Mutating a minibinder against a polymerase beta nucleotidyltransferase domain-containing protein

The surface covered by the binder was a stretch of helix and the loop leading into it, where nonpolar side chains lay among charged and polar ones. It belonged to a polymerase beta nucleotidyltransferase domain-containing protein from the TACK group of archaea. Every structure described here was computed, and every verdict on binding came from a prediction about the interface, not from a measurement.

Target sequence: MPLRILEEKRKFEYHRLQPKEKDQIVKTMHQALKNRREIMIAVIFGGFLKDKAFRDIDIAIYTNHKVPYEKVEQYQEKLSQTLEQLAKLPIDVVVIDYAPPWFKAKALNGITIIEREVALTARLKFKSRQEVIDIQIKKNKLKTKTSKL

Starting binder, 66 residues: SMAAARQRFKDLYNEARDLHEQHPNDPLAKLYFEYAQEMSKRDFKTLKDLETGIDYLASIVAEARQ

Predicted starting complex, target first:
Amino acid sequence: MPLRILEEKRKFEYHRLQPKEKDQIVKTMHQALKNRREIMIAVIFGGFLKDKAFRDIDIAIYTNHKVPYEKVEQYQEKLSQTLEQLAKLPIDVVVIDYAPPWFKAKALNGITIIEREVALTARLKFKSRQEVIDIQIKKNKLKTKTSKL
Amino acid sequence: SMAAARQRFKDLYNEARDLHEQHPNDPLAKLYFEYAQEMSKRDFKTLKDLETGIDYLASIVAEARQ
């Protein structure tokens, strides 16, 4: 199939799946990821979780820095391609080890499919939310100090 | 024991709730109570798992009192 025709078929950017089909995808993602020892947490988040059409499946991966910063982009690309071949849907793997706190808090609020330690996802989620709040508190204190000057 | 651990969790939960009620405009106190609420909904199957959850909740409540 010519590349141009494949690109035109991708103009149908949105997918709508029944709950049973989504459950099967979750099981497939779990099976594909469960034996990867670097994965401490895997969470599905974003539009896949909503009761509406979505463009891709977002998967957050926490490795506790087992994937070093300089290898993150390559790791994300290779794992996304592997999972796309299994799910037959676009998959966006995001390593969150080095992500900003606001992104970690957003991503970790999804559905956990891998968790290697008790309550690890909840601990990281709420710590990330605490960091976001601390940043806002520091910003407010700087505004008050500047106003008095 | 499981019963003693559940009572300790309940005591910490109530402490997190009371801190939030005493400080309704403190976003951290609200956050820590929300964590306690989420943990209260989990089904801890073993004593070890419940004690791990208790230890983390205790650390958060202690941080909130600072």

The binder met the target mainly through its second and third helices. Each candidate was made from the running best, initially the starting binder, and compared with it. All mutations were in the binder.

The first candidate, p.Leu28Asn, was predicted to be severely damaging. Leu28, early in helix 2, had rested against the target's Gln130, Ile133 and Ile137, whereas the asparagine variant could not be placed reliably on the target. Asparagine is close to leucine in size but polar, so it was probably a poor partner for the isoleucines.

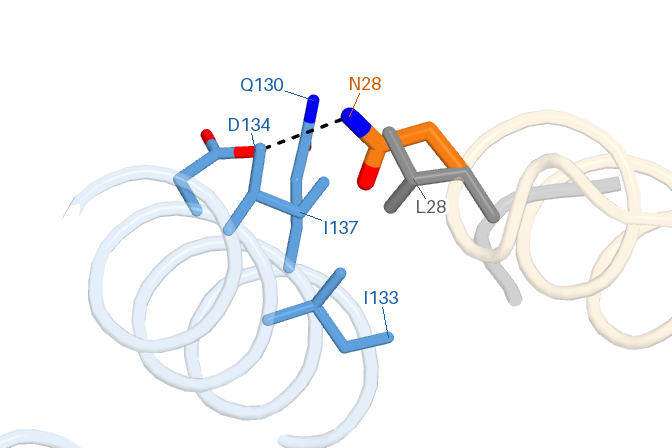
The p.Leu28Asn site, with the old side chain in gray, the new one in orange, and target Gln130, Ile133, Asp134 and Ile137 in blue. Only one of the repeated predictions is pictured each time, with dashes for its possible hydrogen bonds; some don't hold up in repeat predictions, and the text doesn't count them.

With p.Leu31Tyr + p.Tyr56Phe came a large predicted loss. Leu31 in helix 2 had lain among the target's Phe126, Arg129, Gln130 and Ile133, and Tyr56 in helix 3 had touched target Arg123. One mutation introduced a bulky ring and the other removed a hydroxyl. No dependable complex emerged, and their effects could not be separated.

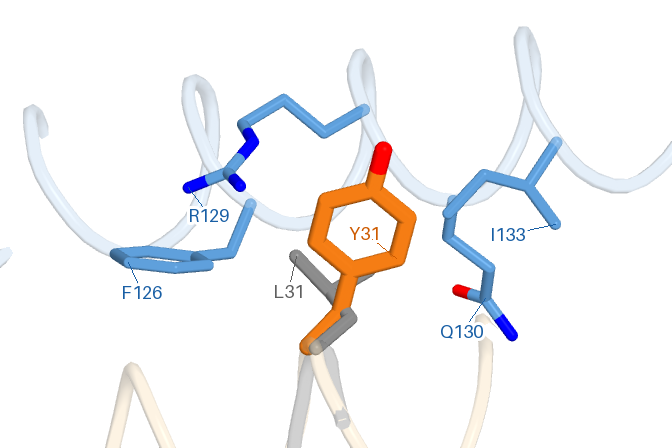
The p.Leu31Tyr site, overlaid on the earlier design's pose, with target Phe126, Arg129, Gln130 and Ile133.

The candidate p.Tyr35Asp was a poorer predicted binder. From the middle of helix 2, Tyr35 had leaned on the target's Ala122 and Phe126; with aspartate, the binding arrangement became uncertain. A short, charged side chain presumably could not cover this nonpolar patch as the ring had.

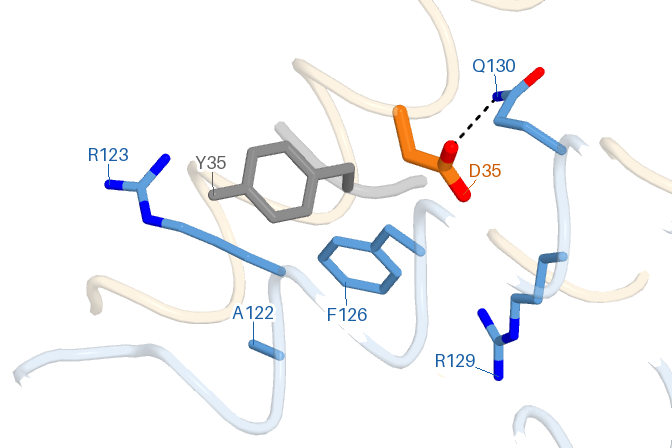
The p.Tyr35Asp site near target Ala122, Arg123, Phe126, Arg129 and Gln130.

Next, p.Leu28Lys + p.Leu31Phe was predicted to be strongly damaging. Both leucines had touched the target's Gln130 and Ile133, and the variant had no trustworthy placement from which to read new contacts. Putting a charge near the target's isoleucines may have been costly, consistent with the asparagine result at binder position 28, but the larger ring at 31 could also have contributed.

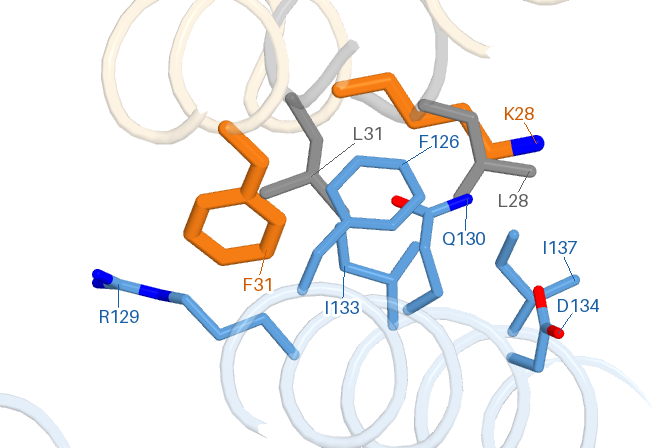
The p.Leu28Lys + p.Leu31Phe sites with target Phe126, Arg129, Gln130, Ile133, Asp134 and Ile137.

The pair p.Leu31Trp + p.Asp49Phe made a much poorer predicted binder. Tryptophan replaced the leucine beside target Phe126 and Ile133, while phenylalanine replaced a helix 3 aspartate that had touched Val118 in the target's loop. Added bulk toward both ends of the interface may have kept the helices from settling, although the modelled complex was too uncertain to show this.

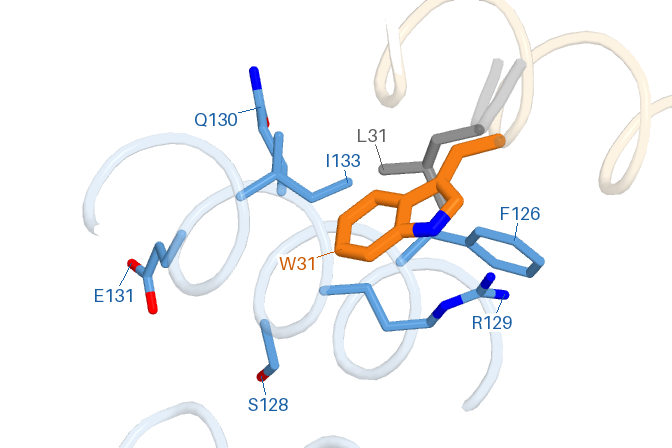
The p.Leu31Trp site, overlaid on the earlier design's pose, with target residues including Phe126, Arg129, Gln130 and Ile133.

The candidate p.Tyr32Thr + p.Tyr56Phe brought a large predicted gain and became the running best. Tyr32 in helix 2 had hydrogen-bonded to target Gln130, whereas the smaller threonine only grazed target Phe126. Phe56 kept the tyrosine's contact with target Arg123 and also reached Phe126 and Lys127. Elsewhere, binder Ile60 met target Phe126, and binder Glu63 formed a salt bridge with target Lys127. Binder Leu28 lost target Ile137, and binder Glu38 lost its salt bridge to target Lys125 and its contact with Phe126.

Trimming the tyrosines may have let helix 3 sit closer, where a phenyl ring could use the hydrocarbon stems of arginine and lysine. Neither mutation earned the credit alone, and p.Tyr56Phe had already appeared in a large predicted loss.

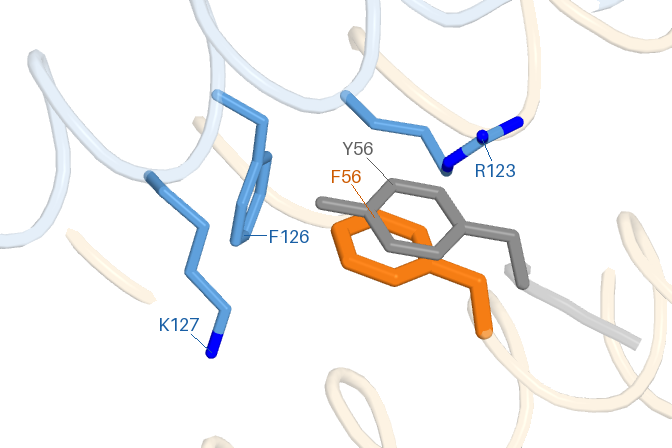
The p.Tyr56Phe site with target Arg123, Phe126 and Lys127.

On this background, p.Tyr35Glu + p.Phe56Trp gave a large predicted loss. Tyr35 and Phe56 had both lain against the target's Arg123 and Phe126, and replacing them left no reliable docking arrangement. Glutamate repeated the exchange of a ring for an acid at position 35, while tryptophan may have been too large at 56. Either could have disturbed the center of the interface.

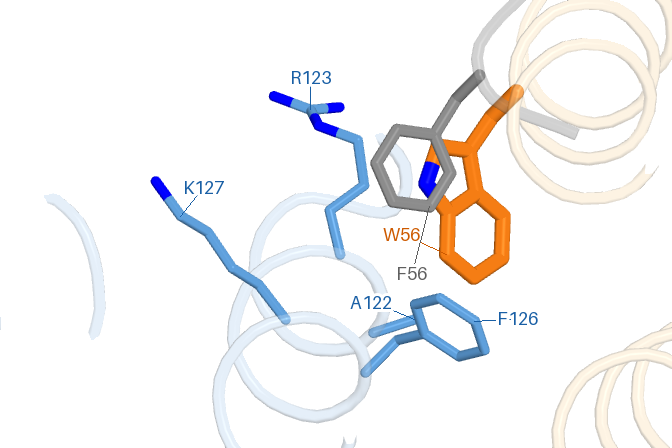
The p.Phe56Trp site with target Ala122, Arg123, Phe126 and Lys127.

The combination p.Tyr35Phe + p.Ser59Glu was predicted to be highly damaging. Phe35 retained the tyrosine's contacts with target Ala122, Arg123 and Phe126, and position 59 in helix 3 had no consistent target partner as either serine or glutamate. Binder Met39 lost its contact with target Ala119. The added charge may have acted indirectly, but the contacts did not explain so large an effect.

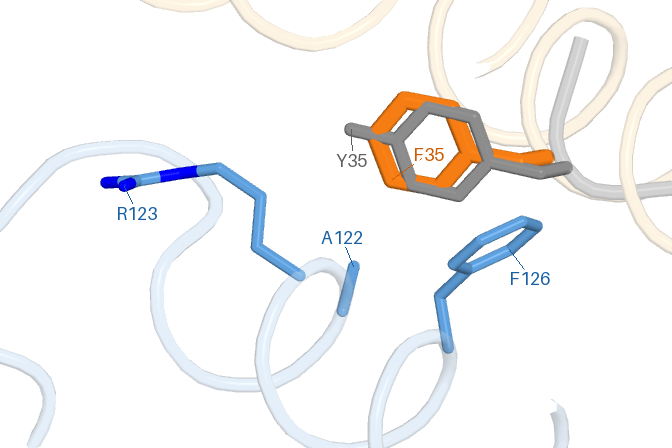
The p.Tyr35Phe site with target Ala122, Arg123 and Phe126.

Introducing p.Met39Phe + p.Ile60Leu produced a far poorer predicted binder. Met39, late in helix 2, had reached target Ala119, but phenylalanine found no lasting partner. Ile60 in helix 3 had rested on target Phe126, whereas leucine merely brushed Gln130. Binder Glu34 and Glu38 picked up target Phe126, and binder Leu28 traded target Gln130 for Ile137. Meanwhile, binder Tyr35 lost target Ala122 and the salt bridge to target Lys127 disappeared. Both replacements were still hydrophobic, which suggested that shape mattered at one or both sites.

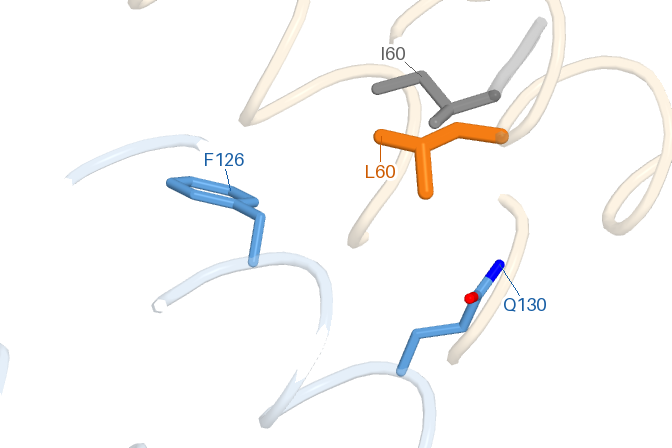
The p.Ile60Leu site with target Phe126 and Gln130.

The combination p.Tyr35Phe + p.Asp55Asn was predicted to be advantageous, and both mutations entered the running best. Phe35 again preserved the contacts with target Ala122, Arg123 and Phe126. Position 55 in helix 3 lost its negative charge without engaging the target before or after, while nearby binder Thr52 gained a contact with target Val118. Since p.Tyr35Phe had fared so differently on the same background, the earlier loss probably involved p.Ser59Glu. Which mutation supplied the present gain remained unresolved.

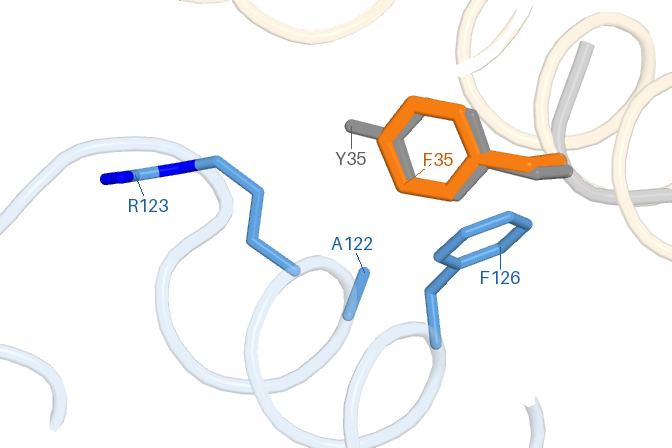
The p.Tyr35Phe site beside target Ala122, Arg123 and Phe126.

The single mutation p.Gly53Val gave a predicted gain and was carried forward. Glycine in helix 3 had made no persistent contact, whereas valine reached target Val118, joining binder Phe44, Asp49 and Thr52 around that loop residue. Here the effect belonged to one mutation. A small hydrophobic side chain plausibly filled space that glycine had left open.

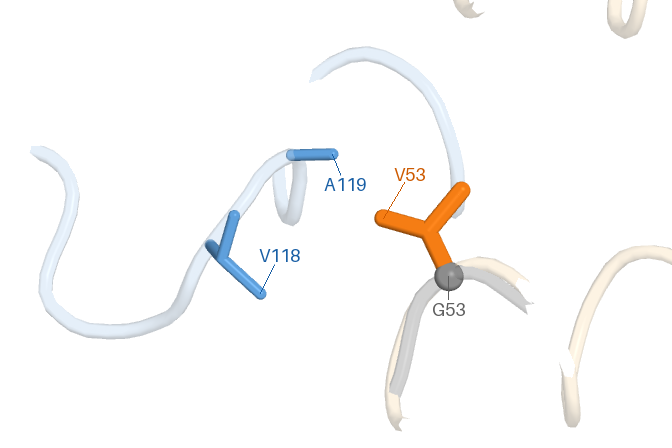
The p.Gly53Val site with target Val118 and Ala119.

For p.Leu31Asp + p.Phe56Ser, the result was a large predicted loss. Asp31 kept the leucine's contacts with target Phe126 and Arg129, exchanged Gln130 for Ile133, and formed a salt bridge with Arg129. Ser56 retained target Arg123 but gave up Phe126 and Lys127. Binder Glu63 lost its salt bridge and hydrogen bond, although new contacts appeared, including a backbone hydrogen bond between binder Ile60 and target Gln130. The new polar interactions apparently could not repay the loss of nonpolar surface around target Phe126.

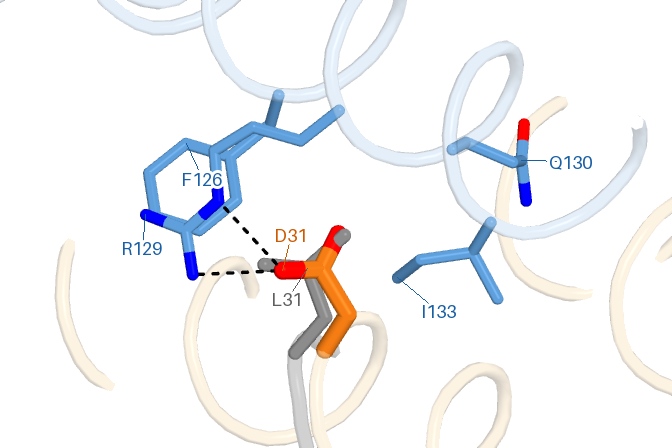
The p.Leu31Asp site with target Phe126, Arg129, Gln130 and Ile133.

The candidate p.Pro27Tyr + p.Asp49Phe was a much poorer predicted binder. At the start of helix 2, Tyr27 kept the proline's contact with target Ile133, added Ile137 and hydrogen-bonded to Asp134. Phe49 touched target Val118 as aspartate had. Binder Leu31 gained target Ile133 and binder Glu38 paired with target Lys125, but binder Leu28 lost Ile133, and binder Phe44 and Val53 lost Val118. The new rings may have displaced well-fitted neighbors. Both candidates carrying p.Asp49Phe had fared badly, though neither isolated it.

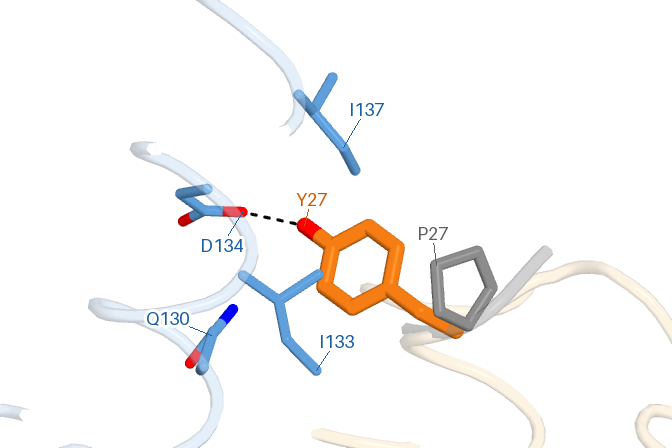
The p.Pro27Tyr site with target Gln130, Ile133, Asp134 and Ile137.

The pair p.Lys30Gln + p.Glu63Leu was predicted to be tolerated, leaving the running best unchanged. Position 30 in helix 2 had no regular target contact in either form. Glu63, late in helix 3, had made a salt bridge to target Lys127 and a hydrogen bond to Gln130, while leucine only skimmed Gln130. Binder Leu28 and Leu31 also lost target Ile133 and Gln130, respectively. The glutamate's polar bonds may have offered little net benefit, as often happens where water competes for them.

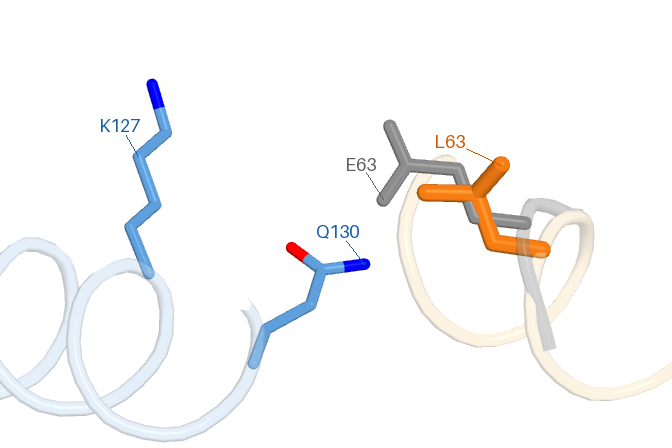
The p.Glu63Leu site with target Lys127 and Gln130.

With p.Phe35Gln + p.Thr52Val, the predicted loss was large. Phe35 had covered target Ala122, Arg123 and Phe126, and Thr52 had touched target Val118; the variant could not be positioned with any certainty. Valine resembles threonine in shape, so removal of the ring was the likelier cause. That inference agreed with the aspartate and glutamate candidates at position 35, without clearing the valine.

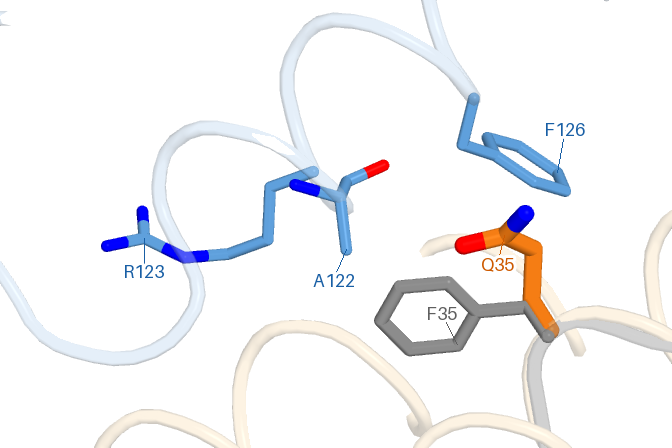
The p.Phe35Gln site, overlaid on the earlier design's pose, with target Ala122, Arg123 and Phe126.

The candidate p.Asp26Ser + p.Thr46Glu left predicted binding about the same and was not retained. Both positions lay in binder loops, and neither engaged the target consistently before or after. Binder Leu31 exchanged target Gln130 for Ile133, and binder Val53 lost target Val118. These loop sites probably accepted changes in charge because they lay outside the contact surface.

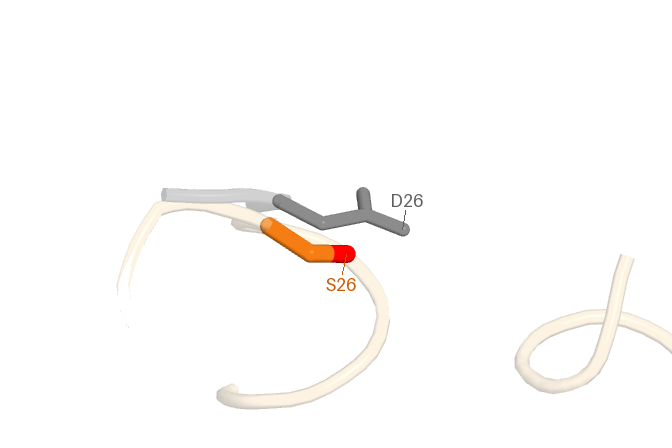
The p.Asp26Ser site, with no target residue near enough to be drawn.

On its own, p.Leu31Tyr was predicted to be tolerated, and the running best stood. Tyrosine preserved the leucine's contacts with target Phe126 and Arg129 and reached Ile133 in place of Gln130. Target Phe126 gained binder Leu28 but lost binder Phe35, and binder Arg42 formed a salt bridge with target Glu115. A ring could therefore fit at position 31 in this background. The earlier losses with aromatic residues there may have depended on their partner mutations or on the starting binder's other side chains.

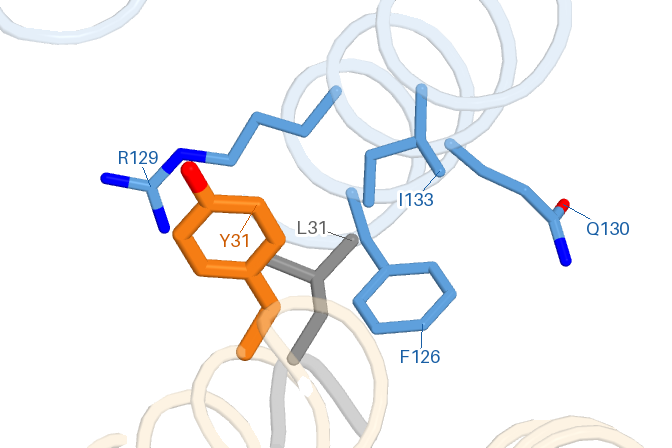
The p.Leu31Tyr site with target Phe126, Arg129, Gln130 and Ile133.

The pair p.Thr46Lys + p.Glu63Gln brought no clear predicted gain or loss and was not carried forward. Lys46, like the loop threonine it replaced, had no stable target partner. Gln63 kept the hydrogen bond to target Gln130 but, being uncharged, lost the salt bridge to Lys127. Together with the leucine variant, this suggested that the salt bridge was dispensable.

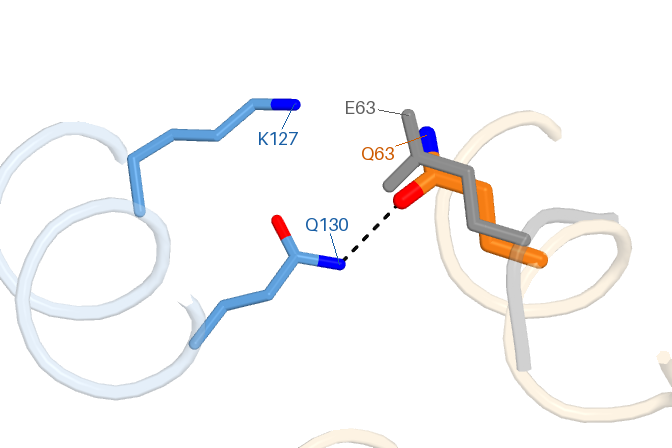
The p.Glu63Gln site with target Lys127 and Gln130.

The best design overall carried p.Tyr32Thr + p.Tyr35Phe + p.Gly53Val + p.Asp55Asn + p.Tyr56Phe. It was a far better predicted binder than the start, and its interface was modelled with confidence.

Final binder: SMAAARQRFKDLYNEARDLHEQHPNDPLAKLTFEFAQEMSKRDFKTLKDLETVINFLASIVAEARQ

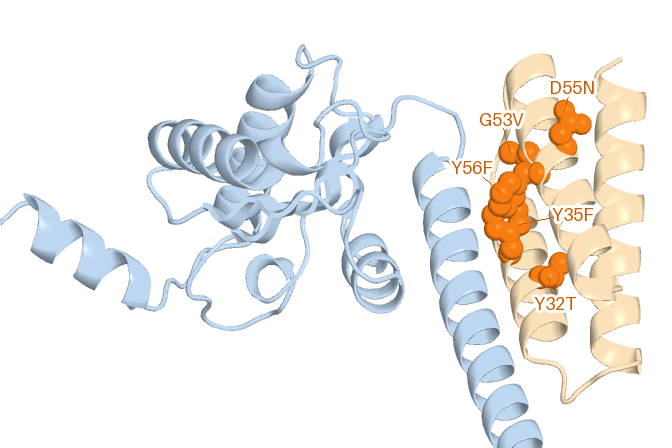
The whole final complex, with the target in pale blue, the binder in pale orange, and the side chains that differ from the start as orange spheres.

Against this target, the predictions favored a well-fitted nonpolar surface around target Phe126, supplied by binder Leu31, Phe35, Phe56 and Ile60. Position 35 appeared to need an aromatic ring, and position 56 did best as phenylalanine together with threonine at 32. Position 31 accepted leucine or, in the final background, tyrosine. At one end of the interface, binder Pro27 and a hydrophobic Leu28 covered target Ile133. At the other, binder Met39 met target Ala119, and a small hydrophobic side chain at binder position 53 was favored beside target Val118.

The predictions argued against polar or charged replacements for the leucine at 28 or the ring at 35. Less certainly, because they came in pairs, they also disfavored aspartate at 31, serine or tryptophan at 56, glutamate at 59, leucine at 60, and large rings at 27, 39 and 49. Binder positions 26, 30, 46 and 63 were permissive in the combinations tried. Overall, predicted binding seemed to depend more on the fit of the nonpolar side chains than on additional salt bridges or hydrogen bonds.